Designing a minibinder for human myomesin-3

Target, a fibronectin type-III domain of myomesin-3: PPTNVHASEIREAYVVLAWEEPSPRDRAPLTYSLEKSVIGSGTWEAISSESPVRSPRFAVLDLEKKKSYVFRVRAMNQYGLSDPSEPSEPIALRGP

Starting binder: SSKKEDKKILKNLKKILKNIVNEGVEEMKKYSAKELEKVFKKHVKKMDKERMKALEKNPNISESTAILLQIAAIRNMKLLKRIMKIFVKLKQ

The predicted pose of the binder on its target:
């Protein structure tokens, strides 16, 4: 699974998630699947993307301003979906 | 690449993405509600391909600009999806 899921940028309208790939890029192609959880909810929701996520970075735009989230990432290849990463630290959009 | 060069790359991609949205809207007018998801997915693939082309043509682009290209693509994809949902309701 991917590691070190964290926010590389936190803005008022989006956060940029970054992580480390599970191994060197000797097996291609890899895509990623992302999930978010509102802290306190106990549930995980998929972060939908309309195109494949092929890099270890993704801009998340549809977050609520008054909520804190944790994120996790799974890698996917031709053989299937990995276990999820460890959750990120708490992340929230930047306040005004 | 320079900050000015990166801004031109972003501006150019935004223009291309806007055109793809407009093409998608015009195509959606022609088809039934059942076919709109396919039209949507076709144009989303075009948007992603154009973003990837911009990155391939400009390998020295800054990381911050690469993220802005991704955000631009996501925003236009979401816009077209909202428009598709409106068309689905109108055609029912």
């Amino acid at each position: 699974p991917p590691t070190n899921v964290h926010a590389s940028e936190i803005r008022e309208a989006y956060v940029v998630l970054a992580w480390e790939e599970p191994s060197p890029r000797d097996r291609a192609p890899l895509t990623y699947s992302l999930e978010k959880s509102v802290i306190g909810s106990g549930t995980w929701e998929a972060i939908s993307s309309e195109s494949p996520v092929r890099s270890p970075r993704f801009a998340v735009l549809d977050l609520e301003k008054k909520k804190s989230y944790v994120f996790r990432v799974r890698a996917m290849n031709q053989y299937g979906l990995s276990d999820p990463s460890e959750p990120s630290e708490p992340i929230a959009l930047r306040g005004p | 690449s320079s900050k000015k060069e990166d801004k031109k790359i972003l501006k150019n991609l935004k223009k291309i993405l806007k055109n793809i949205v407009n093409e998608g809207v015009e195509e959606m007018k022609k088809y039934s509600a059942k076919e709109l998801e396919k039209v949507f997915k076709k144009h989303v693939k075009k948007m992603d391909k154009e973003r990837m082309k911009a990155l391939e043509k400009n390998p020295n682009i800054s990381e911050s600009t690469a993220i802005l290209l991704q955000i631009a693509a996501i925003r236009n994809m979401k816009l077209l999806k909202r428009i598709m949902k409106i068309f689905v309701k109108l055609k029912q």

All structures and binding effects here are model predictions, and experiments might show otherwise.

Problem: With the starting binder as the parent sequence, what do R75K and M77F do?

Solution: The mutant ranks lower and is dropped. On binder helix 3, Phe77 reaches target Ser51 as well as Glu50, but Lys75 only grazes target Leu61, against which Arg75 rested. Either mutation could be responsible.

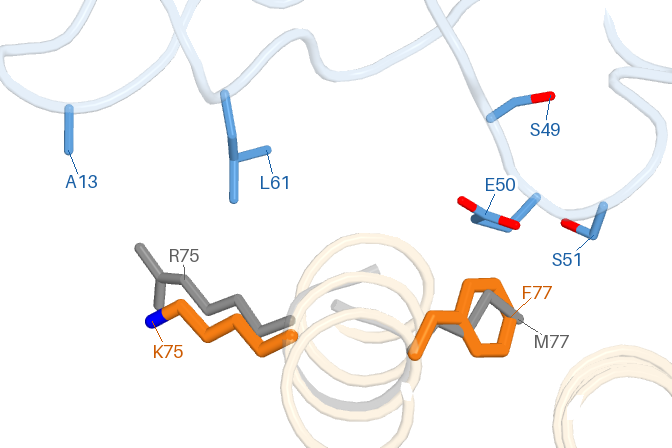
M77F and R75K, with old side chains gray, new ones orange, and target residues including Glu50, Ser51 and Leu61 blue. Here and below, any dashes link polar atoms that lie close in one sampled model; only those that persist from model to model count as bonds in the text.

Problem: How do V44R, I71F and K81R fare?

Solution: They are strongly disfavored by the calculation, which cannot place the mutant reliably. In the parent sequence, Ile71 on helix 3 nestles among target Tyr14, Ala59 and Leu61, while Val44 and Lys81 meet target Glu50. Larger side chains may crowd these sites.

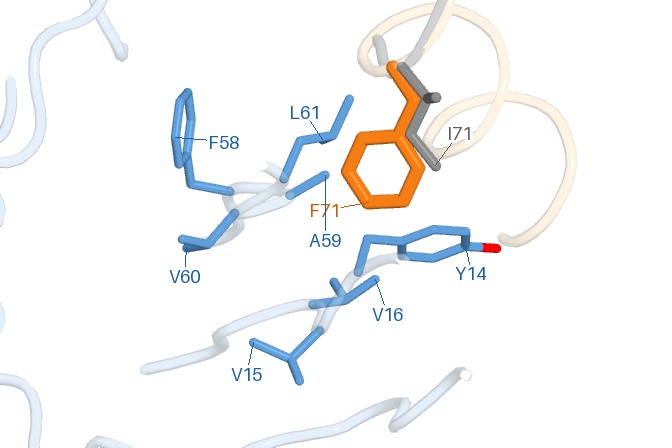
I71F overlaid on the parent pose, near target Tyr14, Ala59 and Leu61.

Problem: What about I74Q and V88K, both on helix 3?

Solution: This mutant ranks higher and becomes the parent sequence. Like isoleucine, Gln74 lies against target Phe58 and Leu61, but its amide adds a hydrogen bond to the backbone of target Ala59. That bond plausibly helps, though it is not tested alone. Binder position 88 has no lasting contact before or after, and Arg75 loses its packing against target Leu61.

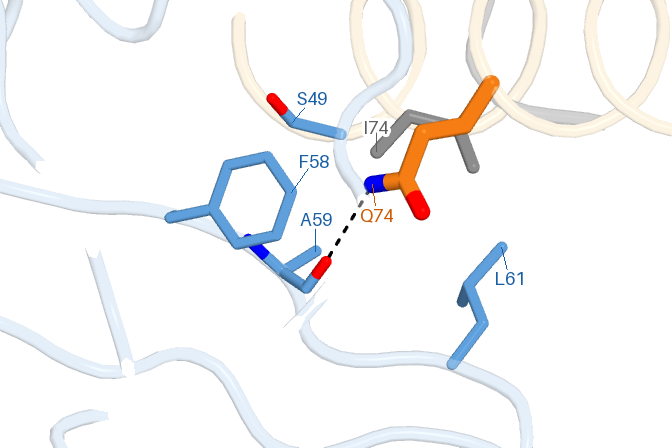
I74Q beside target Phe58, Ala59 and Leu61.

Problem: What follows from V44T and I71S?

Solution: The pair is computed to be highly unfavorable, leaving no dependable binding pose. Both mutations put hydroxyl groups at nonpolar binder positions, and serine probably covers target Tyr14, Ala59 and Leu61 less well than isoleucine.

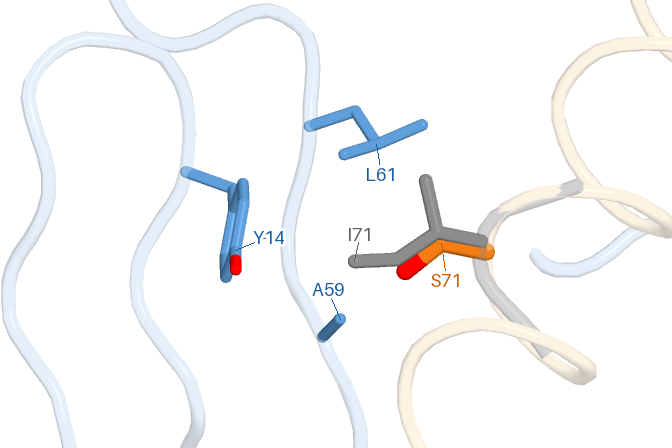
I71S overlaid on the parent pose, with target Tyr14, Ala59 and Leu61.

Problem: How does the binder respond to D48P and I67V?

Solution: It ranks far lower, and its placement is uncertain. Asp48 on binder helix 2 normally touches target Ser51 and forms a salt bridge with target Arg54. Proline removes the charge and may distort the helix, while Val67 offers less reach toward target Val16.

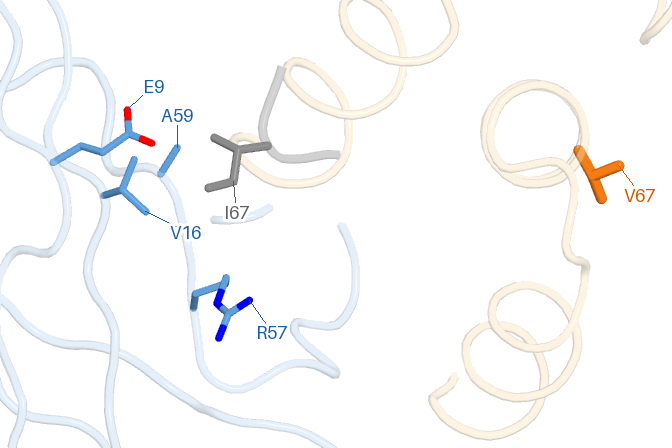
I67V overlaid on the parent pose, near target Val16 and Arg57.

Problem: What is the effect of L68F, I71G and K81S?

Solution: They are predicted to diminish binding sharply, and no reliable complex emerges. Glycine removes the binder side chain that meets target Tyr14, Ala59 and Leu61 and may loosen helix 3, while Ser81 cannot form a salt bridge with target Glu50. Binder Leu68 only skims that tyrosine to begin with.

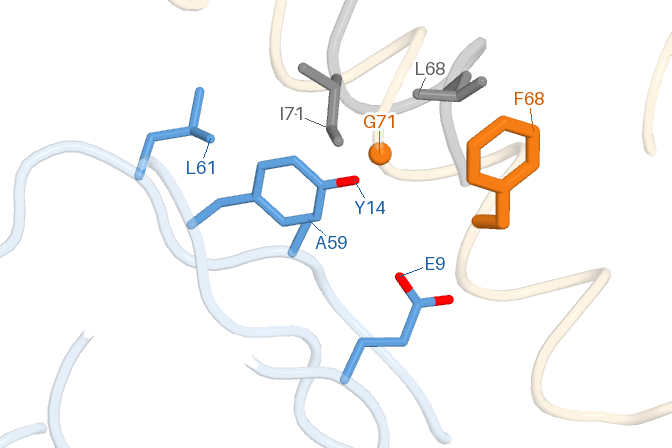
L68F and I71G overlaid on the parent pose, near target Tyr14, Ala59 and Leu61.

Problem: Where does a mutant with Q70D, I71L and K81S rank?

Solution: It ranks far lower, without a trustworthy pose. Binder Gln70 ordinarily rests on target Phe58 and hydrogen-bonds to the Ala59 backbone. Aspartate is shorter and cannot donate such a bond, though reshaping position 71 or losing the Lys81 salt bridge could matter as much.

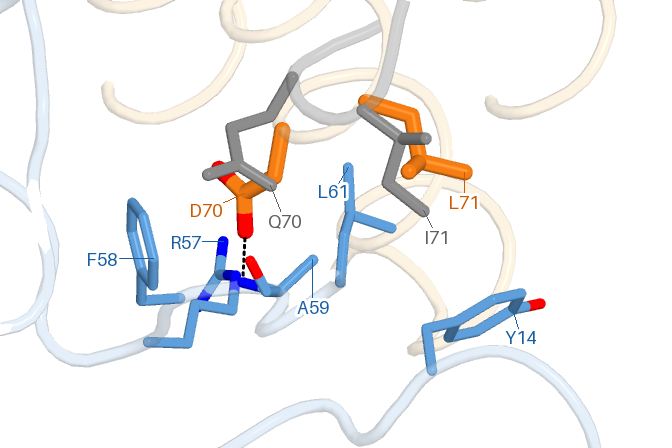
I71L and Q70D with target Tyr14, Phe58, Ala59 and Leu61.

Problem: What happens with I71L, Q74V and M77V?

Solution: The calculation strongly disfavors them and leaves the docking unresolved. Valine cannot reproduce the Gln74 hydrogen bond to target Ala59, and may be too short to replace Met77 against target Glu50 and Ser51. The share due to binder Leu71 is unknown.

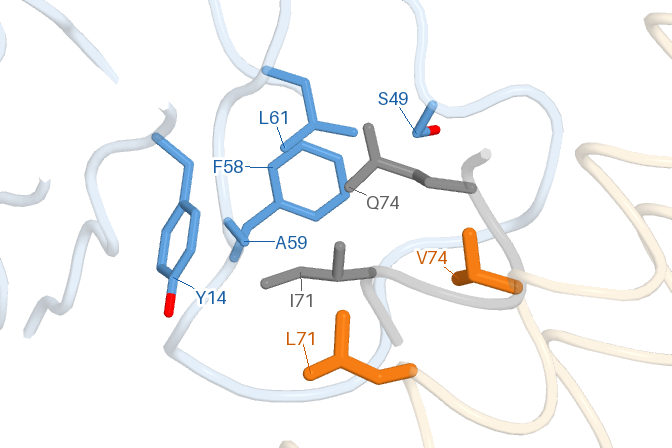
I71L and Q74V overlaid on the parent pose, near target Tyr14, Phe58, Ala59 and Leu61.

Problem: What do D48K, E63K and L68F bring?

Solution: The combination is computed to be very unfavorable, with no credible binding geometry. Binder Asp48 and Glu63 pair with target Arg54 and Arg57, respectively, so lysines likely turn attraction into repulsion.

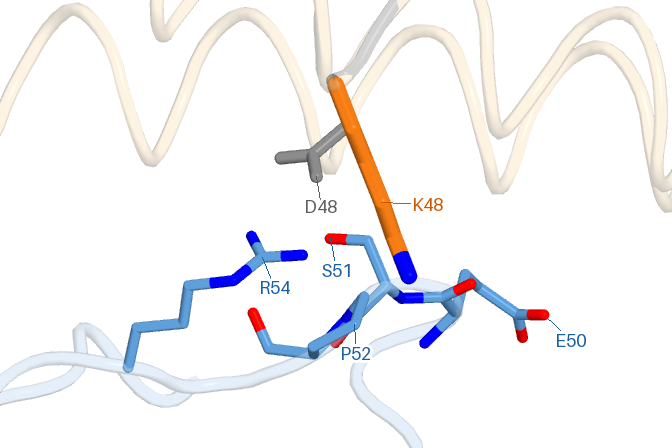
D48K overlaid on the parent pose, near target Ser51 and Arg54.

Problem: And D48Q with L68V and M77Q?

Solution: This mutant also ranks far lower and cannot be positioned with confidence. Neutral Gln48 forfeits the salt bridge to target Arg54, and polar Gln77 may fit against target Glu50 and Ser51 less well than methionine.

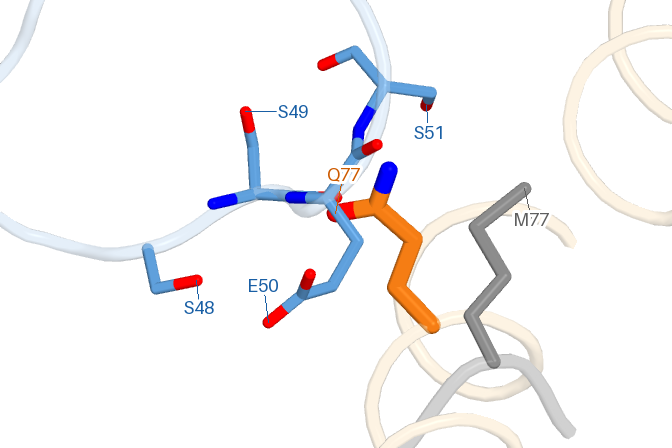
M77Q overlaid on the parent pose, near target Glu50 and Ser51.

Problem: How do the binder mutations E50Q, N60S and A66S compare?

Solution: They are favored by the calculation and join the parent sequence. These positions, on helix 2, a loop and helix 3, make no persistent target contact in either form. Binder Ile67 newly touches target Arg57, perhaps through a small shift, but the cause is unclear.

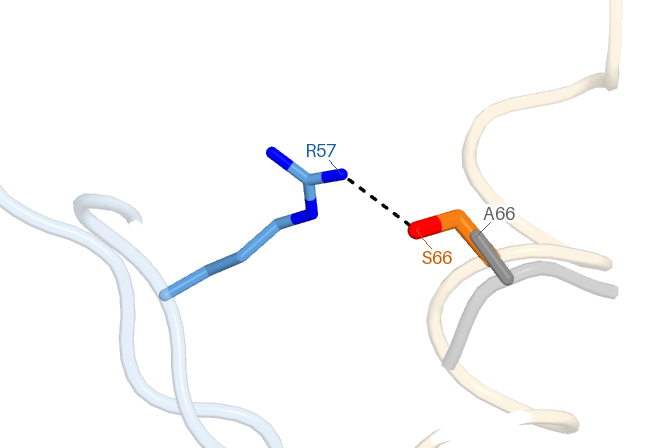
A66S with target Arg57.

Problem: What comes of G24A, L55Q and K78R?

Solution: They are predicted to diminish binding greatly. Binder Lys78 only brushes target Leu61 and Asp62, whereas Arg78 settles against Leu61, so the contacts do not explain the loss. Positions 24 and 55, on helices 1 and 2, do not engage the target and might instead affect the binder's fold.

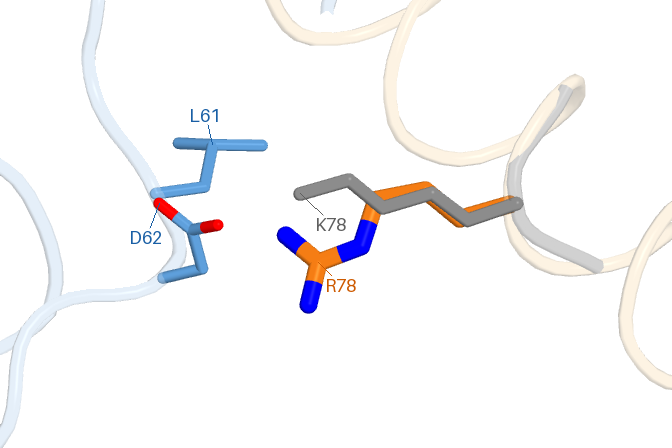
K78R beside target Leu61 and Asp62.

Problem: What if the binder carries M52Q and R75I?

Solution: It ranks much lower, with no well-defined pose. Met52 on helix 2 leans on target Arg54, and glutamine may cushion that side chain less well. Binder Arg75 hardly reaches target Leu61, but its replacement could still contribute.

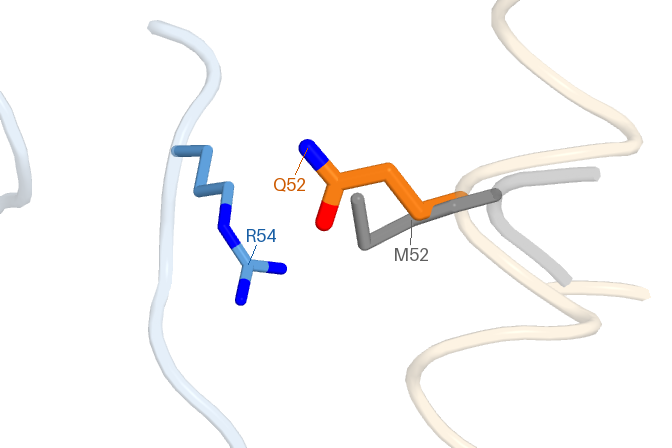
M52Q overlaid on the parent pose, with target Arg54.

Problem: How do R51Y, I86K and L90A perform?

Solution: They are predicted to boost binding, and all enter the parent sequence. Arg51 on binder helix 2 holds a positive charge near target Arg54, so neutral tyrosine may relieve repulsion. None of the new residues contacts the target consistently, and their effects cannot be separated.

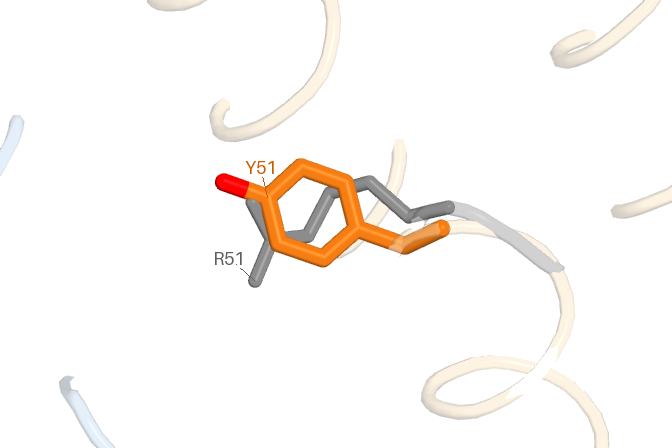
R51Y, with no target residue near enough to draw.

Problem: What results from Y31F and Q74R?

Solution: The mutant is disfavored by the calculation. Arg74 keeps the contacts with target Phe58 and Leu61 and the bond to the Ala59 backbone. However, binder Glu63 and Gln70 lose their packing against target Arg57 and Phe58, suggesting that the longer side chain disturbs its neighbors. Binder loop position 31 stays out of the interface.

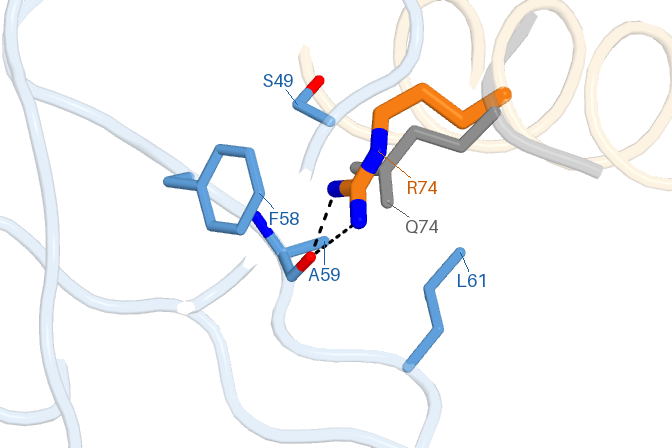
Q74R beside target Phe58, Ala59 and Leu61.

Problem: What do D48N and K81M change?

Solution: The pair is computed to be strongly unfavorable. Asn48 touches and hydrogen-bonds to target Ser51 but loses the salt bridge to Arg54, and Met81 scarcely meets target Glu50, the former partner of Lys81. Because the sizes are similar, the lost charges are the likely cause.

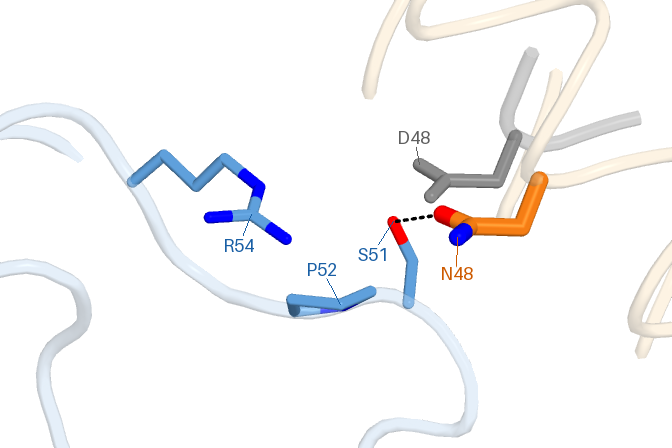
D48N near target Ser51, Pro52 and Arg54.

The best design carries E50Q, R51Y, N60S, A66S, I74Q, I86K, V88K and L90A. It ranks far higher than the start, and its interface is predicted with confidence.

Final binder: SSKKEDKKILKNLKKILKNIVNEGVEEMKKYSAKELEKVFKKHVKKMDKQYMKALEKNPSISESTSILLQIAAQRNMKLLKRIMKKFKKAKQ

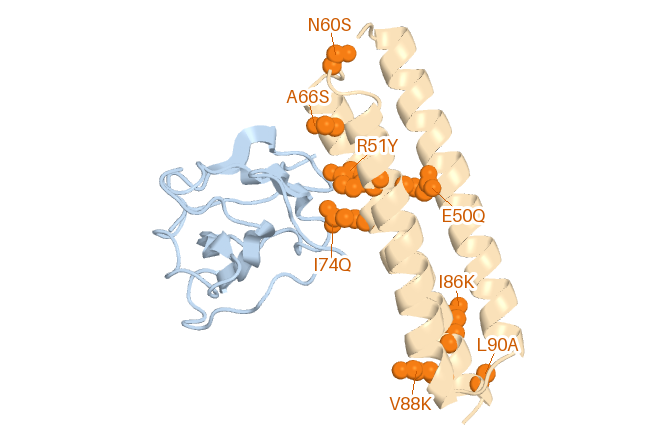
The final complex, with the target pale blue, the binder pale orange and side chains that differ from the start as orange spheres.

The predictions favor a binder with nonpolar Ile71 against target Tyr14, Ala59 and Leu61, and Ile67 against target Val16 and Arg57. Beside them, the amides of Gln70 and Gln74 hydrogen-bond to the target's strand backbone at Ala59, with Gln70 also reaching that of Arg57. Complementary charges surround this center: binder Asp48, Glu63, Lys78 and Lys81 pair with target Arg54, Arg57, Asp62 and Glu50, respectively. Nonpolar binder Phe40, Val44 and Met77 flank target Glu50, and Met52 supports target Arg54.

The calculation disfavors mutants that replace binder Ile71, remove the charge of Asp48 or Lys81, or exchange Gln70 or Gln74, and positive charge near target Arg54 appears best avoided. Since every mutant combines mutations, these preferences for single positions remain inferences.